Designing an antibody Fv against a bacterial 4Fe-4S ferredoxin

The target was a bacterial 4Fe-4S ferredoxin, with this sequence: MAYKITDECISCGACEPECPVHAITEGETKYIIDPSKCVECVGYFDSSKCAEICPVDAPQPDPAHPRKK

The starting Fv, numbered sequentially along its heavy (H:) and light (L:) chains to set its residues apart from the unprefixed target ones, was: VH: QVQLVQSGAEVKKPGSSVKVSCKASGGTISRGPISWVRQAPGQGLEWMGWIRLSYRSTNYAQKFQGRVIITADESSNTAYMELNSLKSEDTAVYYCAKYIAVRVIIGGRRRNTMSEIWGQGTMVTVSS VL: DIVLTQTPLSLPVSLGDQASISCRSSQSLLYKGSYYLLHWYLQKPGQSPKLLIYKASERQSGVPDRFSGSGSGTDFTLKISRVEAEDLGVYFCSQGHFTYPITFGAGTKLELK

Predicted complex (target, then binder):
Amino acid sequence: MAYKITDECISCGACEPECPVHAITEGETKYIIDPSKCVECVGYFDSSKCAEICPVDAPQPDPAHPRKK
Amino acid sequence: QVQLVQSGAEVKKPGSSVKVSCKASGGTISRGPISWVRQAPGQGLEWMGWIRLSYRSTNYAQKFQGRVIITADESSNTAYMELNSLKSEDTAVYYCAKYIAVRVIIGGRRRNTMSEIWGQGTMVTVSS
Amino acid sequence: DIVLTQTPLSLPVSLGDQASISCRSSQSLLYKGSYYLLHWYLQKPGQSPKLLIYKASERQSGVPDRFSGSGSGTDFTLKISRVEAEDLGVYFCSQGHFTYPITFGAGTKLELK
């Protein structure tokens, strides 16, 4: 399961310090979530903090890494 | 290009209400907050609040709590700011503003950078 | 509540001068050890404000490189290396991200002497 950061990202960096598993780094065009590390904050917070803090709502659920029941 | 176009100027009496619209084109209001800021003649900028449709939430400056209502309509791509119980000190230009991403070349690399767009402003005059 | 104090309130210049505008915050604007939530705007007469600098030092796309922002903690500076006529107007600093109220300084009017 993972979120991804869409092309709406403004490269503000607000999401990086919010990630409890440190899955977020600055990429060449936008910030990037490592899908192998991301757990959608399950076990840490009630919601995905990267999406909650984002001023443009660029982080979204990644269809390639869906959340399992 | 993303633009924010606001409704026209209004003249209001004390005690009445005003509702200013902010229509986006070339982009959506559904992602990220839309903020409202006012400026009294010859004075500085005063943040009023924002709406964030993705989270169905609003945040209002303490000064305007109880008098301001910020709403939005996704189908018309339009945000609204309503200010009630108008007083003469509410005479101001009211702006909407929004962050967007712009792809640029910096140091030979393509990257997204922040841009902020503002509506043209709506003059609201409160006089008896 | 974060208070932003700008100095000077009025800055008379001649074209070609270097200009320097200060913004002091009542609290540190460093967000989680990562970056500063301090921004700079220019409002030209009869126009809406336009963002120039965000995160203390990042120029918005299309802003000339004669504008530079610097500072840390509570003390921030906007510099214009060579003032042009199109730079005249009122400069505001601001702070905020979507989880906190946005606050503006009172403004600094850059005007011809």

Every structure and binding outcome here came from prediction, and none from measurement.

We began with H:serine 54 to leucine, in CDR-H2, where the serine hydrogen-bonded to the target's Asp57. The variant brought no predicted gain and no loss. Leucine rested against Asp57 without the hydrogen bond, which suggested that bond was dispensable. The starting design remained our template, the best so far.

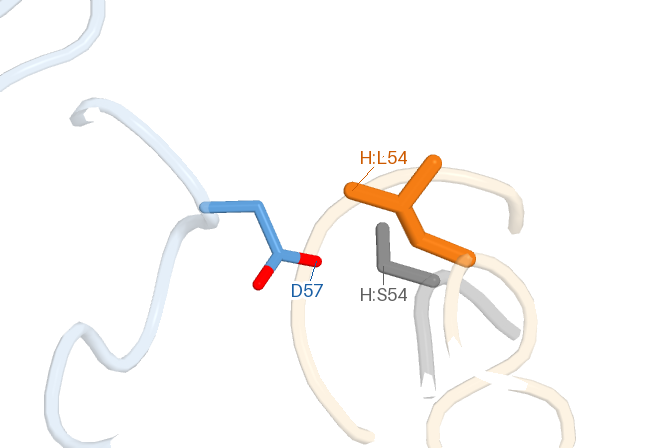
H:serine 54 to leucine beside Asp57, with the old side chain gray, the new one orange and target residues blue. Dashes in these pictures mark polar contacts in a single prediction; the text goes by what most predictions agree on, which may be fewer bonds.

Next came H:asparagine 112 to leucine, in CDR-H3. The asparagine side chain hydrogen-bonded to the backbone of Asp7 and Cys9, while its main chain bonded to Ser11 and Thr29. The edit was predicted to harm binding, and we dropped it. No reliable bound arrangement emerged, probably because leucine could not supply the amide bonds anchoring this loop.

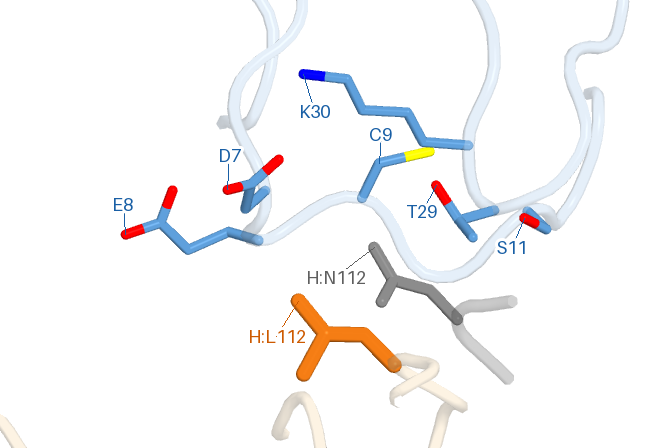
H:asparagine 112 to leucine among Asp7, Cys9, Ser11 and Thr29.

The third trial was H:arginine 31 to lysine, in CDR-H1. Arginine formed a salt bridge with Glu8, bonded to the Asp57 backbone and leaned on Gln60. Predicted binding stayed put, as did the template. Lysine held only Glu8, salt bridge included, so the other contacts apparently mattered little.

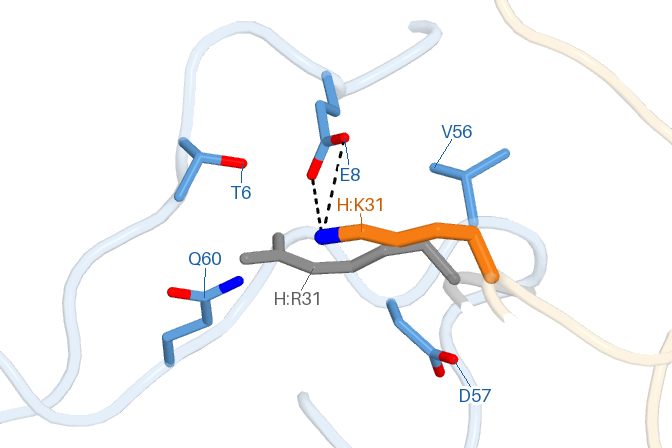
H:arginine 31 to lysine near Glu8, Asp57 and Gln60.

Next door, we tried H:serine 30 to tyrosine, where the serine just grazed Asp57. The model left the binder about equally potent, and we kept the serine. The ring found no lasting partner. Elsewhere, contacts came and went, including the loss of the H:Arg31 salt bridge, with no net effect.

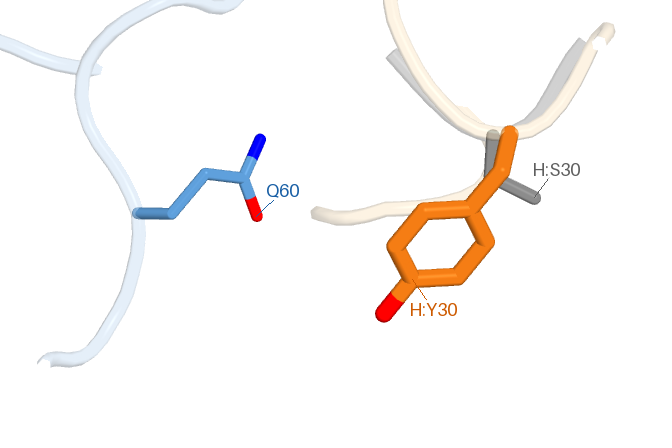
H:serine 30 to tyrosine near Gln60, with the old binder laid onto the new pose.

Then came H:alanine 101 to serine, at a CDR-H3 position lying against Glu8. With it in place, computed binding stayed level, so alanine remained. Serine bonded to the Glu8 backbone and reached Val56, but H:Asn112 lost its bond to Cys9, perhaps cancelling the benefit.

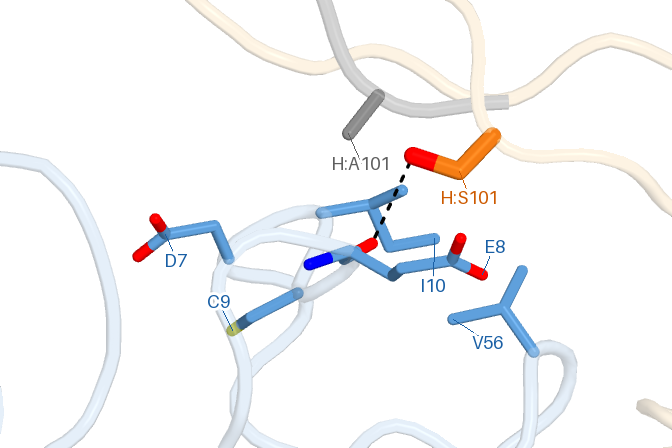
H:alanine 101 to serine near Glu8, Cys9 and Val56.

The sixth trial combined H:tyrosine 55 to arginine with H:threonine 113 to glycine. The tyrosine, in CDR-H2, lay against Ala51 and Glu52 and bonded to their backbone; the threonine, in CDR-H3, brushed Ile10. The predicted hold became far tighter, and this became the template.

Arginine lay against Glu52 without those bonds, glycine still only brushed Ile10, and H:Arg31 gained a bond to Thr6. Those contacts hardly explained so large a gain. Added positive charge may have suited this acidic surface, or glycine may have relaxed the loop, but neither edit was tested alone.

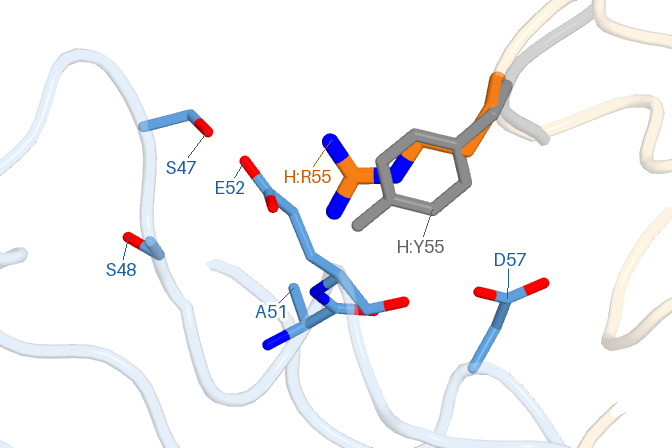
H:tyrosine 55 to arginine near Ala51, Glu52 and Asp57.

On that template we tried H:serine 115 to glycine, at a CDR-H3 position with no consistent target contact. The variant was predicted to bind about as well and was not adopted. Glycine found no partner either, so the side chain seemed unimportant.

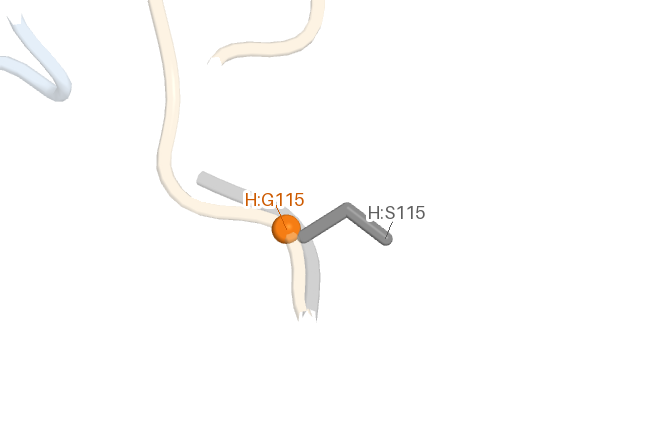
H:serine 115 to glycine, with no target residue close enough to draw.

We turned to H:glycine 32 to histidine, in CDR-H1, where the glycine backbone hydrogen-bonded to Asp57. The edit was predicted to be detrimental, and glycine stayed. Histidine bonded to Glu8 and touched Val56, but the Asp57 bond vanished, as did the one between H:Arg31 and Thr6. The ring probably kept the loop from settling closely.

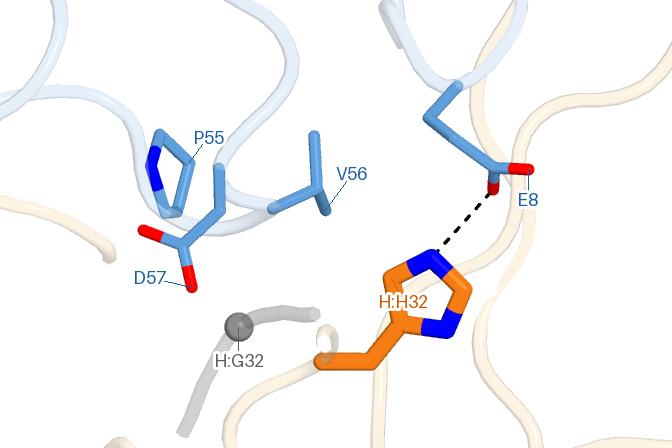
H:glycine 32 to histidine near Glu8, Val56 and Asp57.

The ninth trial paired H:arginine 111 to lysine with H:glycine 113 to leucine. Arginine made a salt bridge with Glu26 and bonded to the Glu28 backbone, while glycine skimmed Ile10. Predicted binding went down, and we discarded the pair. Lysine only grazed Glu28 and Thr29, and leucine found no stable contact. Between them, H:Asn112 lost its main-chain bonds to Ser11 and Thr29, suggesting that one or both edits had disturbed the anchor.

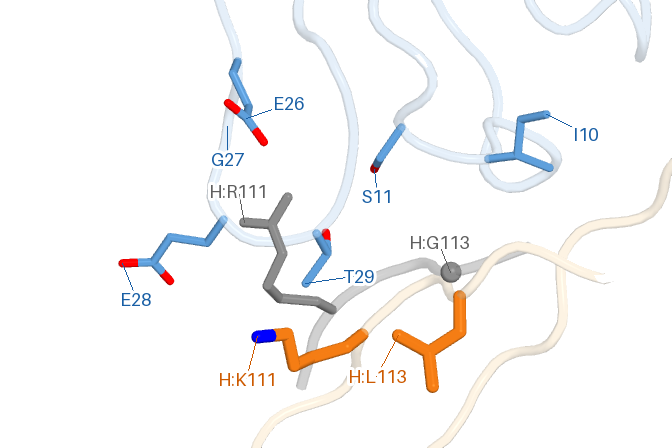
H:arginine 111 to lysine and H:glycine 113 to leucine near Ile10, Glu26, Glu28 and Thr29.

We then revisited H:arginine 31 to lysine, with the arginine now touching Thr6, Glu8, Asp57 and Gln60. Modelled potency was about equal, and the template stood. Lysine again kept just Glu8 and its salt bridge, so either cationic side chain seemed adequate.

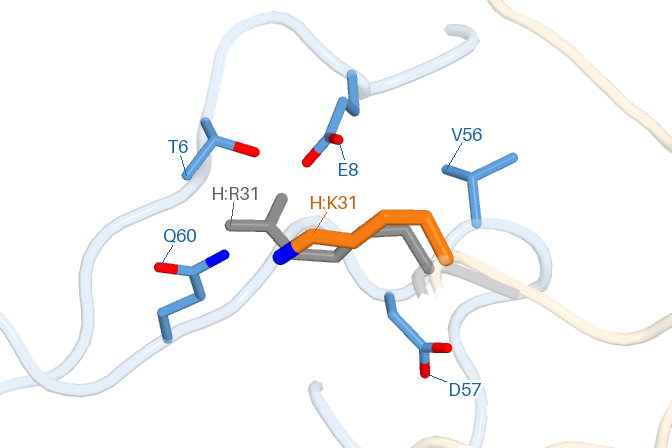
H:arginine 31 to lysine near Thr6, Glu8, Asp57 and Gln60.

Next we combined H:arginine 31 to tyrosine with H:alanine 101 to leucine. Both original residues touched Glu8, the arginine through its salt bridge. With these in place, predicted binding fell steeply, and we rejected them. The model could not place the binder with confidence. Lost charge or crowding around Glu8 could have been responsible, though the serine 30 trial had lost that salt bridge harmlessly.

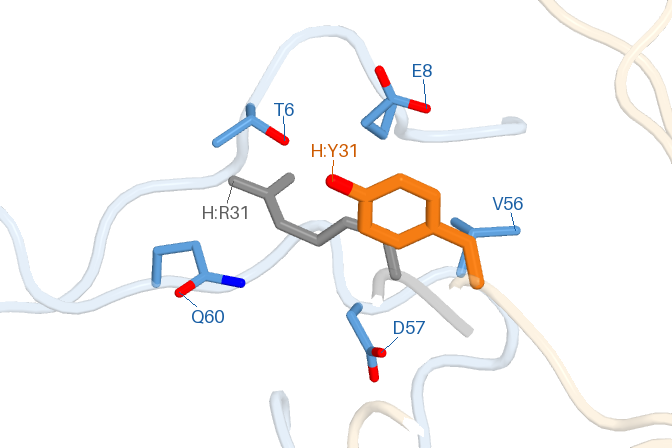
H:arginine 31 to tyrosine near Thr6, Glu8 and Asp57.

The twelfth trial joined H:arginine 52 to lysine with H:arginine 110 to lysine. The first, in CDR-H2, bonded to the backbone of Ala51, Glu52 and Cys54 and formed a salt bridge with Asp57; the second, in CDR-H3, grazed Glu28 and Thr29. The computed hold was looser, so both arginines stayed. The lysines preserved all those interactions, leaving the decline unexplained by contacts. Arginine's broad guanidinium group may have offered better bonding geometry.

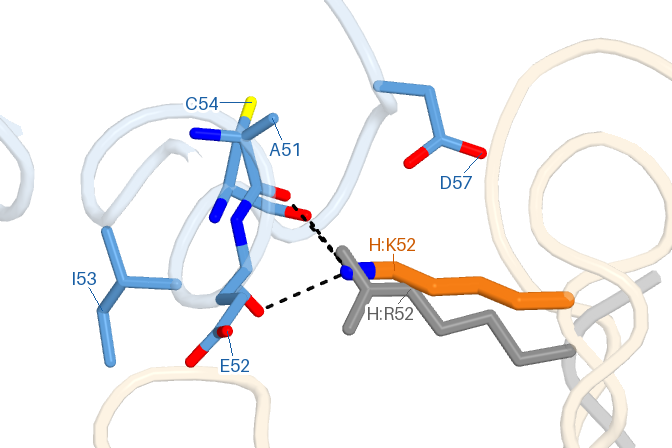
H:arginine 52 to lysine near Ala51, Glu52, Cys54 and Asp57.

In the light chain we tried L:tyrosine 31 to leucine, in CDR-L1, where tyrosine hydrogen-bonded to Glu18. The variant was predicted to bind worse and was dropped. Leucine made no sustained contact, probably because it lacked both the reach and the hydroxyl to engage that carboxylate.

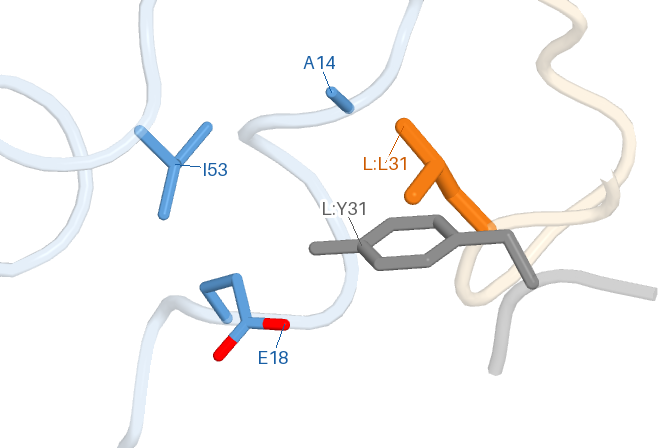
L:tyrosine 31 to leucine near Ala14, Glu18 and Ile53.

We then paired H:arginine 111 to lysine with L:tyrosine 35 to isoleucine. Arginine held Glu26 and the Glu28 backbone, and the CDR-L1 tyrosine rested on Ala14. The pair was predicted to be neutral and was not carried forward. This time lysine kept the Glu26 salt bridge and touched Thr29, while isoleucine settled on Gly13. That made H:Leu113 the likelier culprit in the ninth trial, although it was never tested alone.

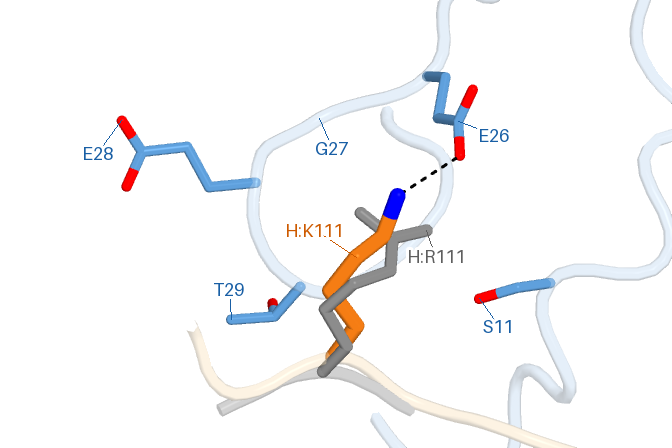
H:arginine 111 to lysine near Glu26, Glu28 and Thr29.

Next was H:proline 33 to isoleucine, in CDR-H1, where proline sat against the target's Pro55. Predicted binding went up, and this became the template. Isoleucine kept that contact and added a main-chain hydrogen bond to Pro55, while L:Thr99 also moved onto it. Proline has no backbone NH to donate, so freeing that group while keeping a nonpolar side chain plausibly explained the gain.

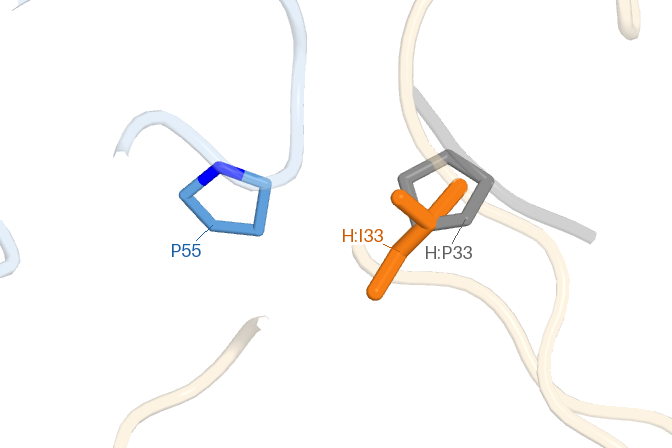
H:proline 33 to isoleucine beside Pro55.

In CDR-L3 we combined L:histidine 97 to methionine with L:phenylalanine 98 to tyrosine. Histidine lay against Ala14 and Ile53, and phenylalanine against Cys12 and Pro55. The binder was predicted to be less potent, and we set the pair aside. Tyrosine spread onto Ala14 and Ile53, but methionine merely brushed Ile10 and Pro55, and H:Tyr99 lost touch with Ile10. The edits may have upset the packing on this nonpolar patch, though we could not separate their effects.

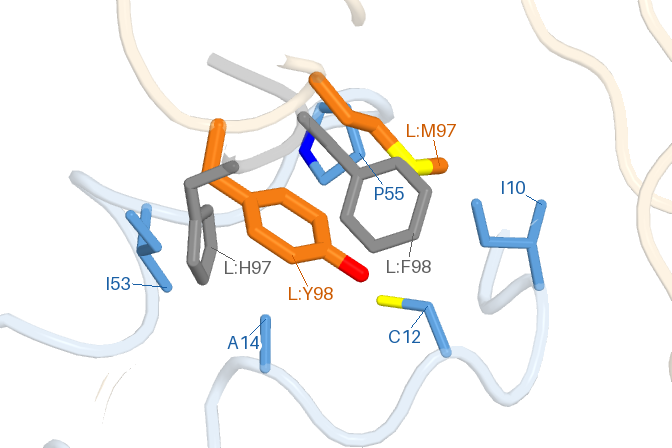
L:histidine 97 to methionine and L:phenylalanine 98 to tyrosine near Ile10, Cys12, Ala14, Ile53 and Pro55.

The best design thus carried H:proline 33 to isoleucine, H:tyrosine 55 to arginine and H:threonine 113 to glycine. It was predicted to bind far better than the start, with moderate confidence in its interface. Its sequence was: VH: QVQLVQSGAEVKKPGSSVKVSCKASGGTISRGIISWVRQAPGQGLEWMGWIRLSRRSTNYAQKFQGRVIITADESSNTAYMELNSLKSEDTAVYYCAKYIAVRVIIGGRRRNGMSEIWGQGTMVTVSS VL: DIVLTQTPLSLPVSLGDQASISCRSSQSLLYKGSYYLLHWYLQKPGQSPKLLIYKASERQSGVPDRFSGSGSGTDFTLKISRVEAEDLGVYFCSQGHFTYPITFGAGTKLELK

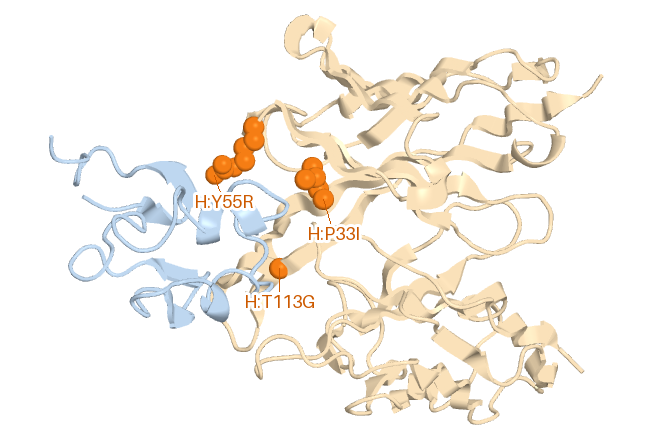
The whole final complex, target pale blue and binder pale orange, with side chains that differ from the start as orange spheres.

So what did this target want? The predictions favored positive charge facing its acidic residues: arginine or lysine at H:31 for Glu8 and at H:111 for Glu26, and H:Arg52 for Asp57, with L:Lys32 meeting Glu18. They favored H:Arg55 and H:Gly113 as a pair. They also favored close hydrogen bonding, with H:Asn112 gripping the backbone around Asp7 and Cys9, H:Gly32 bonding to Asp57, and L:Tyr31 reaching Glu18.

On the nonpolar patch, they favored isoleucine with its free backbone NH at H:33 against Pro55, and keeping L:His97 and L:Phe98. They argued against leucine at H:112 or L:31 and against bulk at H:32. From paired edits only, they also cautioned against enlarging H:113, putting tyrosine at H:31 with leucine at H:101, and swapping the arginines at H:52 and H:110 for lysine.